The target is a nuclear transport factor 2 family protein.

Target sequence: MMKNKEEEAEAEIKEMVDQETQAWDNQDVDKLMGIFHHDMVWPWPRTPQSHDPLDWIFELGRFNYERWRKEWTELFASHRLVHNNRKIVKINVSKEADGAFAVVDVDTLWQRISDGKDFHWHGRACKIYTKLNDKWKMISHTGLLDYSSRQN

Starting binder sequence: MSEKVKEILDLVEEAIEDIPEEERQELIQRAADIYNSLSDSERQEFFDEFEKRFKMGLAMLIMGFSQGNPAEALEELVEMLMIKKKAQ

A model of the two together, with the target as the first chain:
Amino acid sequence: MMKNKEEEAEAEIKEMVDQETQAWDNQDVDKLMGIFHHDMVWPWPRTPQSHDPLDWIFELGRFNYERWRKEWTELFASHRLVHNNRKIVKINVSKEADGAFAVVDVDTLWQRISDGKDFHWHGRACKIYTKLNDKWKMISHTGLLDYSSRQN
Amino acid sequence: MSEKVKEILDLVEEAIEDIPEEERQELIQRAADIYNSLSDSERQEFFDEFEKRFKMGLAMLIMGFSQGNPAEALEELVEMLMIKKKAQ
Repeated sequence: MMKNKEEEAEAEIKEMVDQETQAWDNQDVDKLMGIFHHDMVWPWPRTPQSHDPLDWIFELGRFNYERWRKEWTELFASHRLVHNNRKIVKINVSKEADGAFAVVDVDTLWQRISDGKDFHWHGRACKIYTKLNDKWKMISHTGLLDYSSRQN
Repeated sequence: MSEKVKEILDLVEEAIEDIPEEERQELIQRAADIYNSLSDSERQEFFDEFEKRFKMGLAMLIMGFSQGNPAEALEELVEMLMIKKKAQ
């Protein structure tokens, strides 16, 4: 029974990641806003090599619905999506089946429409989810870190 | 508005004018130094106030994905503003 709940939660988290990817692919701002918890926090590494959390800051701060909606809307209006490769490397579910994280390798390339300049999101992120009122919400997200010089 | 946030915005507004590139880069570097000194709440204020002053979003995404290089990020924001200004 507990094993079956864990398998169900794992599939639900895979679906959460897939739905987020689809929202990026379709430039669907409202769908993106529905995945992130309104009280989400986003600790951010100073550089892609800042693997030690002692170096992390709140550069993006606390999630702010109005700012994030405007930022994503403007991104989608001013940039063309060139590719969006999101690879789930690992999903881990709490034994209670109501907490989870997903490790995702992100390779998303935007290109500015006005002059063709690249805006590249690349690295490994940990997406942290909790189940609230029977619905999964992303409550935290690490920044994008480069682990390419390490095995695994 | 905090004094630091106002100072960055004033530097950006000056940097988008028709000035020598060397002078523009100096203004951008000064703004980047101040940005690095901002508290978390001041960074949030900067993103909001940037949009209000320049009527352009993306400050948060551009600065955040700079990953520790605010001078390059501010240069990008200045470039976008210069393009927007010419398109008017």

All structures and binding outcomes described here are computed predictions, and none has been measured experimentally.

## Trial 1: Leu61, Phe65 and Glu76

The binder receives Leu61 to Phe, Phe65 to Tyr and Glu76 to Lys. On the target, Leu61 lies against Trp68, Glu71, Trp72 and Leu75, Phe65 against Trp44, Phe119, Trp121 and Leu144, and Glu76 forms a salt bridge with Arg112. The variant ranks worse than the starting design, which remains the incumbent, or best so far. Tyr65 keeps the same partners, but Phe61 loses Leu75 and Lys76 loses the salt bridge, either of which may contribute.

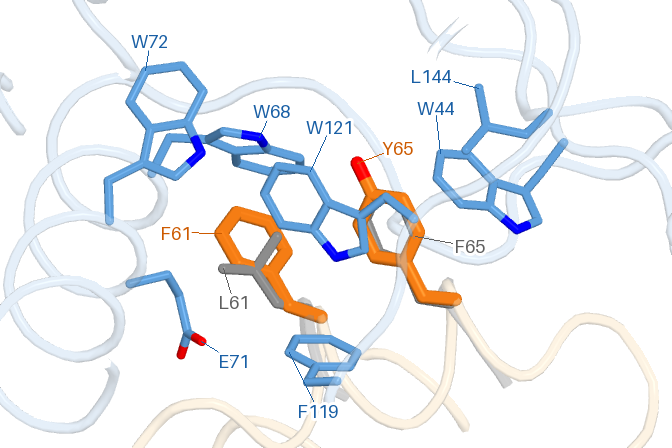
Leu61 to Phe and Phe65 to Tyr near target Trp44, Trp68 and Trp72, with old side chains gray, new ones orange and target residues blue. Only one of the repeated predictions is pictured each time, with dashes for its possible hydrogen bonds; the text goes by what most predictions agree on, which may be fewer bonds.

## Trial 2: Asp40, Asp48 and Leu58

Asp40 to Glu, Asp48 to Ala and Leu58 to Lys alter residues that respectively touch the target's Phe58, pair with its Arg67, and rest on its Glu74 and Leu75. Predicted affinity is much lower. No reliable binding geometry emerges, so the loss of a salt bridge and a hydrophobic contact is only a possible explanation.

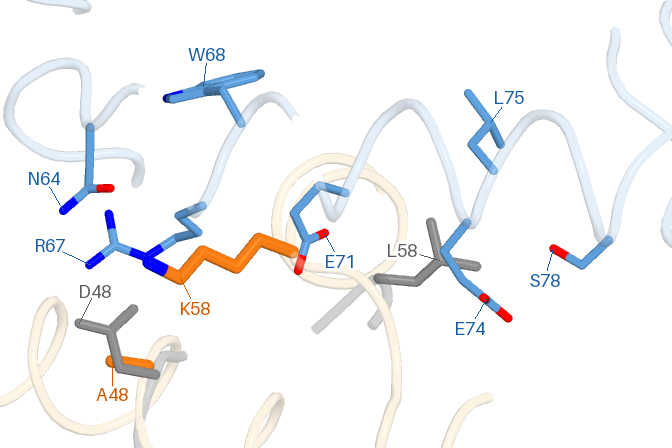
Leu58 to Lys and Asp48 to Ala, overlaid on the earlier pose near target Arg67 and Leu75.

## Trial 3: Met60, Gly64 and Gln67

The mutations are Met60 to Val, Gly64 to His and Gln67 to Lys. Met60, in binder helix 4, contacts target Leu60, Arg67, Trp68 and Glu71. Gly64's backbone hydrogen-bonds to target Trp44, and Gln67 touches target Pro48. A large predicted loss follows. The binder cannot be placed confidently, leaving the cause unresolved.

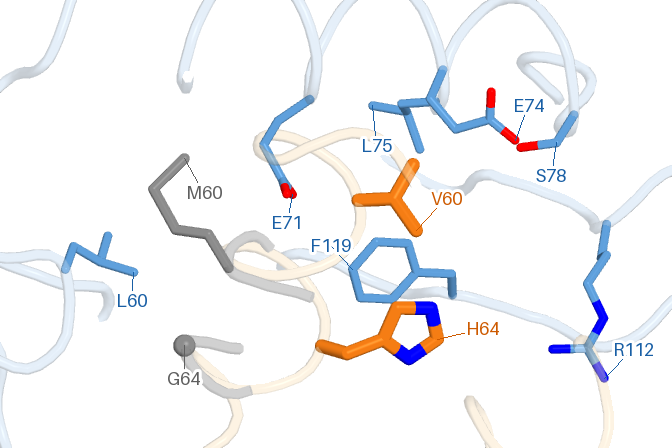
Met60 to Val and Gly64 to His, overlaid on the earlier pose near target Leu60, Glu71 and Phe119.

## Trial 4: Met60

Met60 to Pro changes a residue whose backbone also hydrogen-bonds to target Glu71. The result is a poorer predicted binder. The binder shifts, moving Pro60 against the target's Glu71, Trp72 and Leu75 and breaking hydrogen-bond and ionic links to its Glu59 and Arg67. Proline's missing amide hydrogen and short reach may explain this.

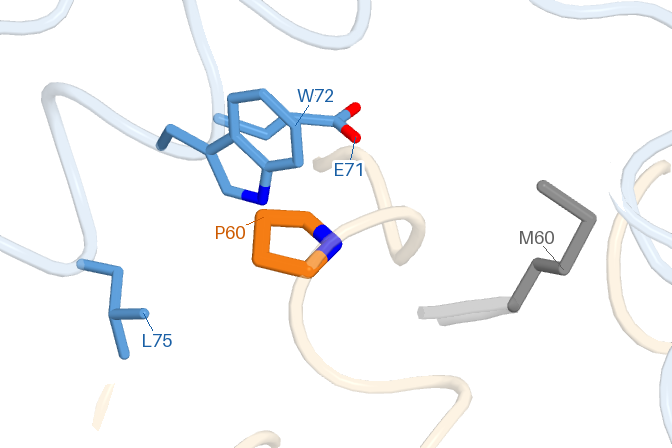
Met60 to Pro by target Glu71, Trp72 and Leu75, with the old binder overlaid on the new pose.

## Trial 5: Met60, Gly64 and Ala71

Met60 to Gly and Gly64 to Pro, at the helix 4 contacts just described, accompany Ala71 to Phe, at a binder position without stable target contact. Together they are predicted to be damaging. In a shifted pose, Gly60 only grazes the target, Pro64 meets target Phe119, and Phe71 stays unengaged. Helix 4 has probably lost its seating.

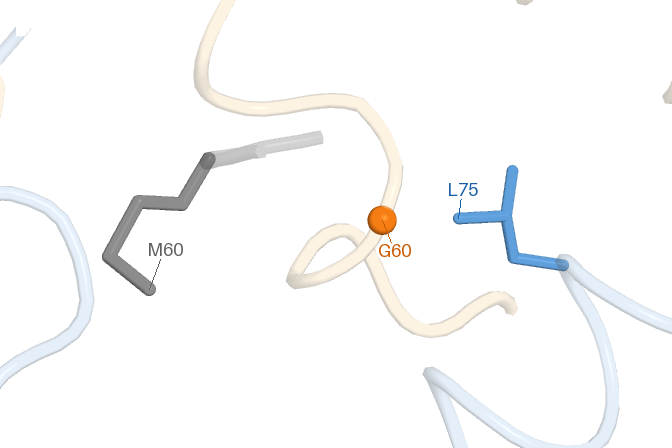
Met60 to Gly near target Leu75, with the old binder overlaid on the new pose.

## Trial 6: Glu76

Glu76 to Tyr replaces the helix 5 residue that pairs with target Arg112. Predicted affinity is much higher, and this design becomes the incumbent. Tyr76 hydrogen-bonds to the target's His79, bonds through its backbone to Arg112, and packs against Arg112, Lys117 and Phe119. A broad ring with a polar tip apparently suits these long basic and aromatic side chains better than a charge does.

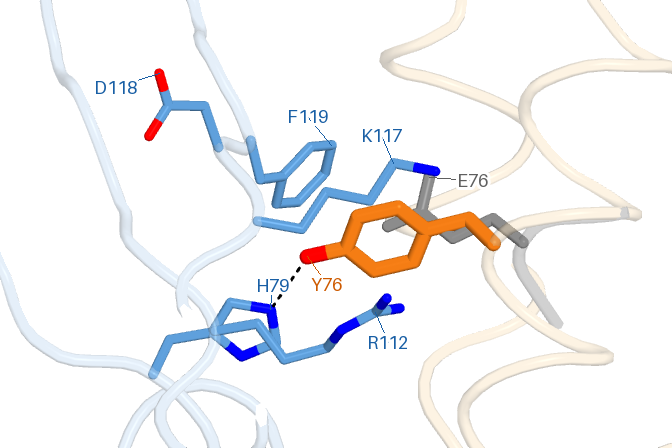
Glu76 to Tyr among target His79, Arg112, Lys117 and Phe119.

## Trial 7: Met60, Gly64 and Met80

Met60 to Pro, Gly64 to Met and Met80 to Asp change residues contacting, respectively, the target's Trp68 region, Trp44 and Arg112. The variant ranks worse. Asp80 gains a salt bridge to Arg112, but the binder shifts and loses hydrogen bonds to target Trp44, Glu59 and Arg67, resembling the displacement seen with Pro60 alone.

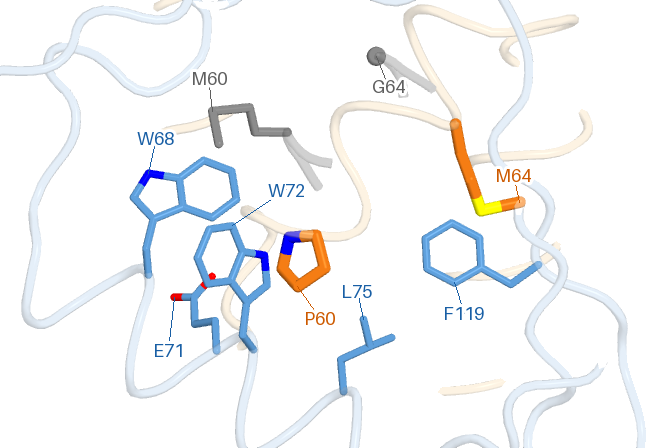
Met60 to Pro and Gly64 to Met near target Glu71, Leu75 and Phe119, with the old binder overlaid on the new pose.

## Trial 8: Tyr76

Tyr76 to Leu substitutes an aliphatic group for the ring contacting target His79, Arg112, Lys117 and Phe119. The predicted loss is large. Leu76 retains only Lys117, suggesting that hydrophobicity cannot replace tyrosine's reach and hydrogen bonding.

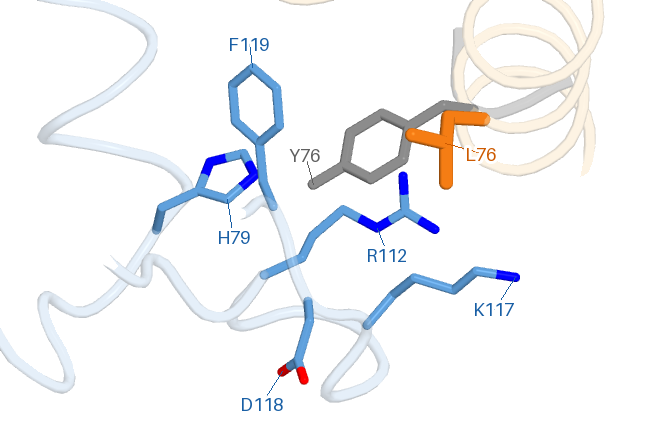
Tyr76 to Leu near target His79, Arg112 and Lys117.

## Trial 9: Gly64

Gly64 to Trp adds a bulky side chain where the backbone bonds to target Trp44. This is predicted to be severely damaging. Trp64 reaches the target's Phe119 and His120 backbone, but the binder moves and loses bonds to Trp44 and Arg67. The original pose probably leaves little room here.

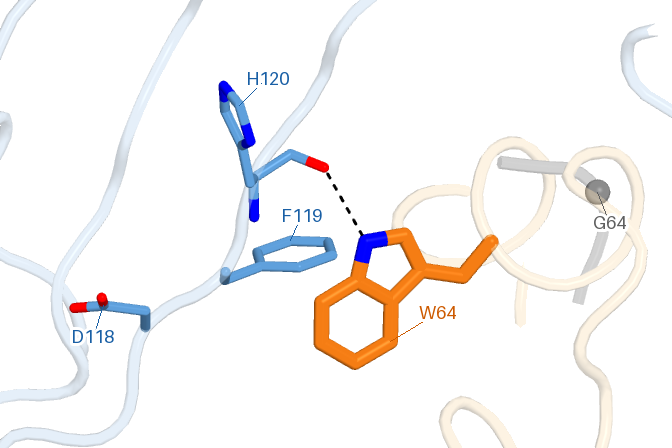
Gly64 to Trp beside target Phe119 and His120, with the old binder overlaid on the new pose.

## Trial 10: Phe47, Glu51 and Phe65

This trial combines Phe47 to Leu, Glu51 to Thr and Phe65 to Met. Phe47 brushes target Glu59 and Arg67, Glu51 pairs with target Lys70, and Phe65 sits among target Trp44, Phe119, Trp121 and Leu144. The design ranks far worse. Neither Thr51 nor Met65 holds a stable contact, and Leu47 only skims Glu59. The interface seems to loosen broadly, with no single mutation identifiable as the cause.

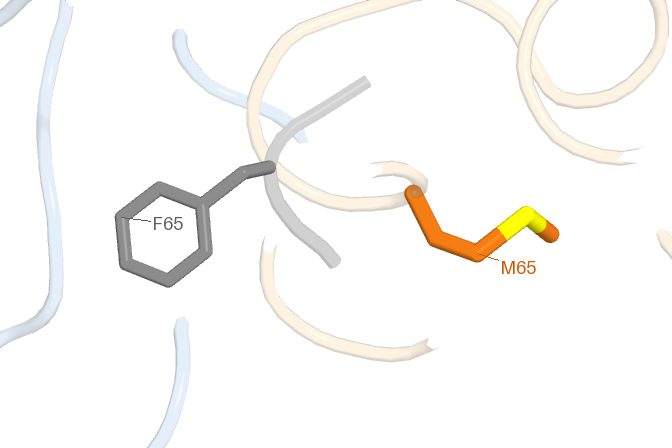
Phe65 to Met, with the old binder overlaid on the new pose and no target residue close enough to draw.

## Trial 11: Gly57, Leu58 and Gly64

Gly57 to Ala, Leu58 to Phe and Gly64 to Val affect residues whose backbones hydrogen-bond to target Glu74, Glu71 and Trp44, respectively. Predicted affinity is far lower. All the new side chains touch the target, yet those backbone bonds disappear, possibly because added bulk obstructs close approach.

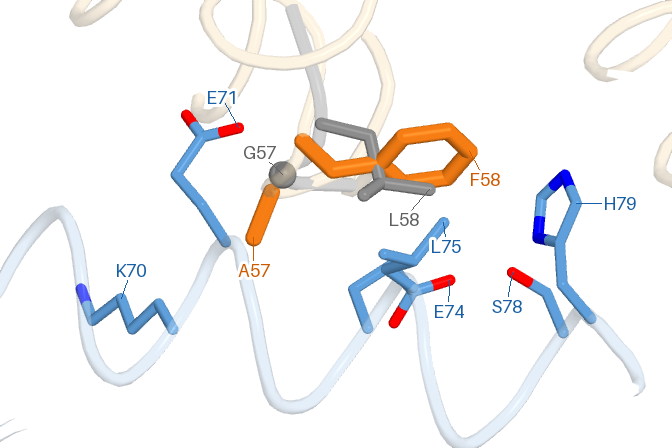
Leu58 to Phe and Gly57 to Ala near target Lys70, Glu71 and Glu74.

## Trial 12: Val12, Phe65 and Ile83

The mutations are Val12 to Ile, Phe65 to Met and Ile83 to Ala. Val12 has no lasting target contact, Phe65 occupies the target's Trp44 and Trp121 patch, and Ile83 touches target Ser114. The combination yields a predicted gain and becomes the incumbent. Met65 keeps all of phenylalanine's partners, Ala83 largely withdraws, and binder Leu61 now reaches target Trp121. Flexible methionine may ease packing, but given trial 10, it cannot be credited alone.

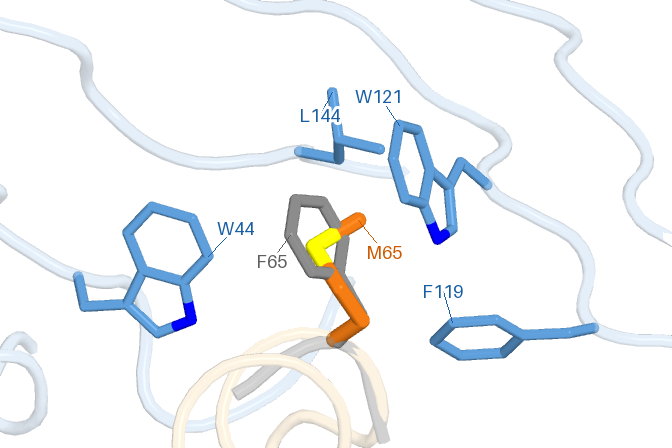
Phe65 to Met among target Trp44, Phe119, Trp121 and Leu144.

## Trial 13: Leu58, Leu61 and Gln67

Leu58 to Met and Leu61 to Glu, both at contacts with target Leu75, join Gln67 to Thr, where glutamine hydrogen-bonds to the target backbone at Pro45 and Leu144. The variant is a much poorer predicted binder. Glu61 hydrogen-bonds to target Trp72 but brings charge into aromatic surroundings near target Glu71, a plausible penalty. Thr67 also loses glutamine's hydrogen bonds.

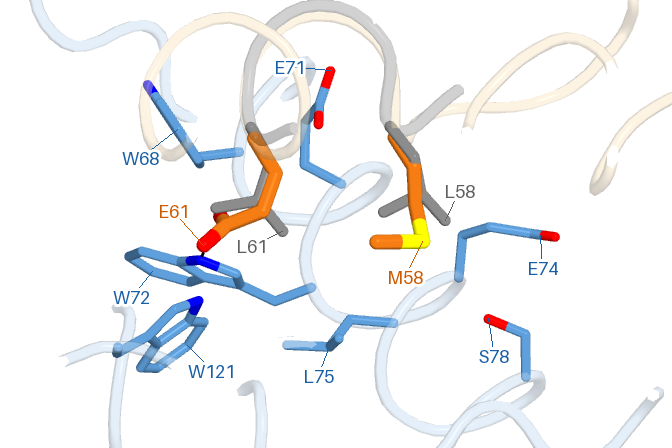
Leu61 to Glu and Leu58 to Met near target Trp68, Glu71 and Leu75.

## Trial 14: Leu58, Leu61 and Gln67

The same residues, with the same initial contacts, undergo Leu58 to Val, Leu61 to Tyr and Gln67 to Glu. Predicted affinity falls sharply. Tyr61 hydrogen-bonds to target Trp110 but leaves Trp121, Val58 loses target Glu71, and Glu67 keeps only target Pro48. Glutamate cannot donate hydrogen bonds to backbone carbonyls, which may contribute.

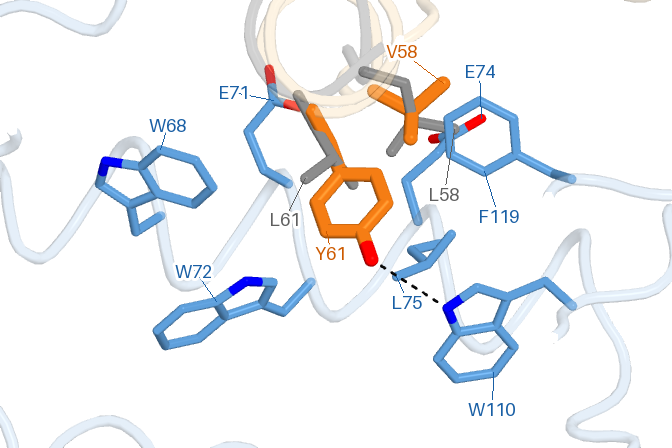
Leu61 to Tyr and Leu58 to Val near target Trp72, Leu75 and Trp110.

## Trial 15: Glu51, Met60 and Ala83

Glu51 to Pro, Met60 to Phe and Ala83 to Gln change the partner of target Lys70, the residue against target Leu60, Arg67 and Trp68, and a marginal contact with target Ser114. The design ranks worse. Phe60 retains methionine's partners and Gln83 hydrogen-bonds to target Ser114 and Asp115, but Pro51 forfeits the salt bridge and may strain binder helix 3.

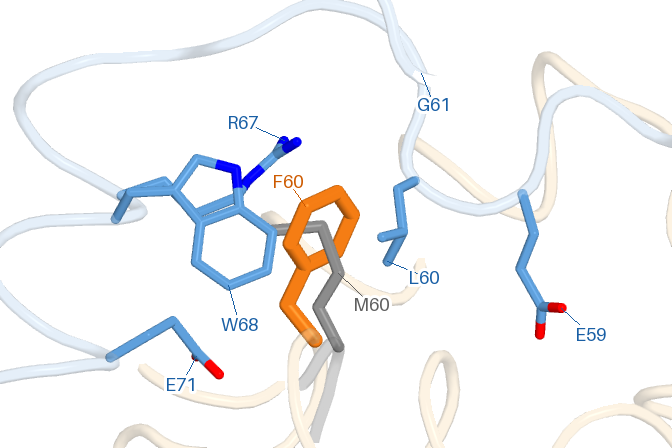
Met60 to Phe beside target Leu60, Arg67 and Trp68.

## Trial 16: Tyr76

Tyr76 to Glu restores the starting residue where tyrosine spans target His79, Arg112, Lys117 and Phe119. A large predicted loss results. Glu76 still contacts His79, Arg112 and Phe119, but loses Lys117 and forms no salt bridge. The ring's broader packing again appears to matter.

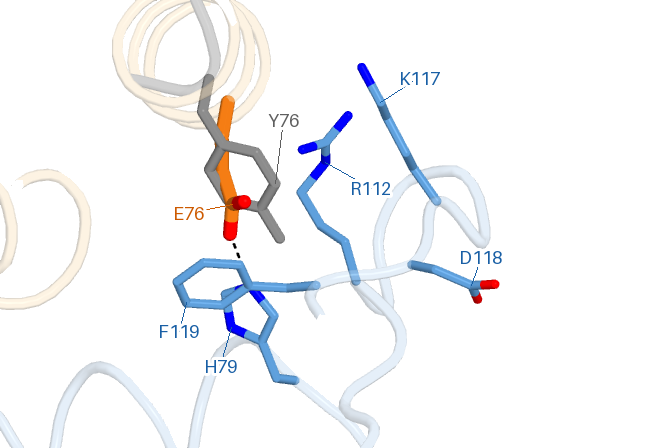
Tyr76 to Glu near target His79, Arg112 and Phe119.

## Trial 17: Glu51, Leu58 and Glu79

Glu51 to Ser, Leu58 to His and Glu79 to Ile replace, respectively, the partner of target Lys70, a contact with target Leu75, and the partner of target Arg112 and Lys117. The variant ranks far worse. Ser51 hydrogen-bonds to Lys70, His58 bonds to target Glu74 but leaves Leu75, and Ile79 merely rests on Arg112. These contacts probably cannot offset the lost salt bridges and hydrophobic packing.

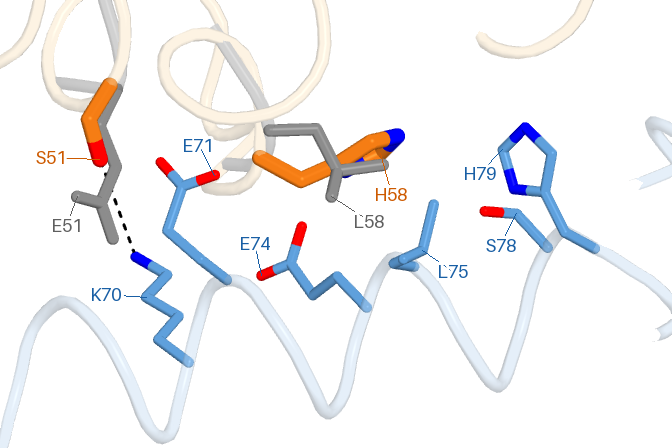
Leu58 to His and Glu51 to Ser near target Lys70, Glu74 and Leu75.

## What the predictions favor

The best design comes from trial 12 and carries Val12 to Ile, Phe65 to Met, Glu76 to Tyr and Ile83 to Ala. It ranks far better than the start, with a confidently predicted interface.

Final binder sequence: MSEKVKEILDLIEEAIEDIPEEERQELIQRAADIYNSLSDSERQEFFDEFEKRFKMGLAMLIMGMSQGNPAEALEYLVEMLMAKKKAQ

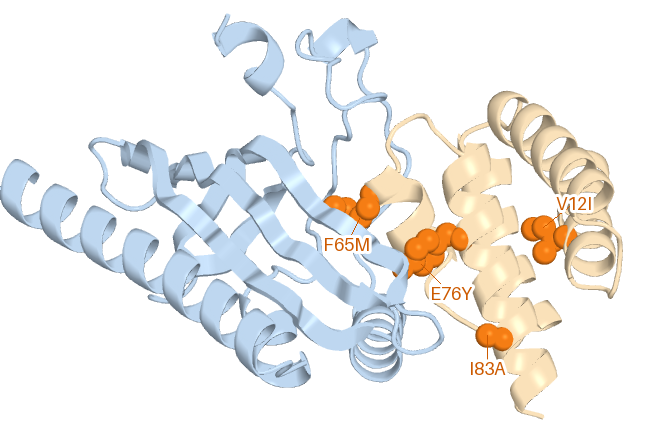
The final complex, with the target pale blue, the binder pale orange and side chains differing from the start as orange spheres.

The clearest predicted preference is for tyrosine at binder position 76, rather than leucine or glutamate, against target His79, Arg112, Lys117 and Phe119. Single mutations also favor a small Gly64 beside target Trp44, and Met60 over proline.

Combined mutations give less certain support to the rest. The predictions favor hydrophobic Leu58, Leu61 and Met65 against the target's Leu75 and aromatic residues, and Gln67 for bonding to its backbone. They also favor acidic side chains at binder positions 48, 51 and 79, facing target Arg67, Lys70, and Arg112 with Lys117, respectively. The changes to avoid are bulk at 64, proline at 60, charge at 61, and new contacts gained at the expense of existing backbone hydrogen bonds.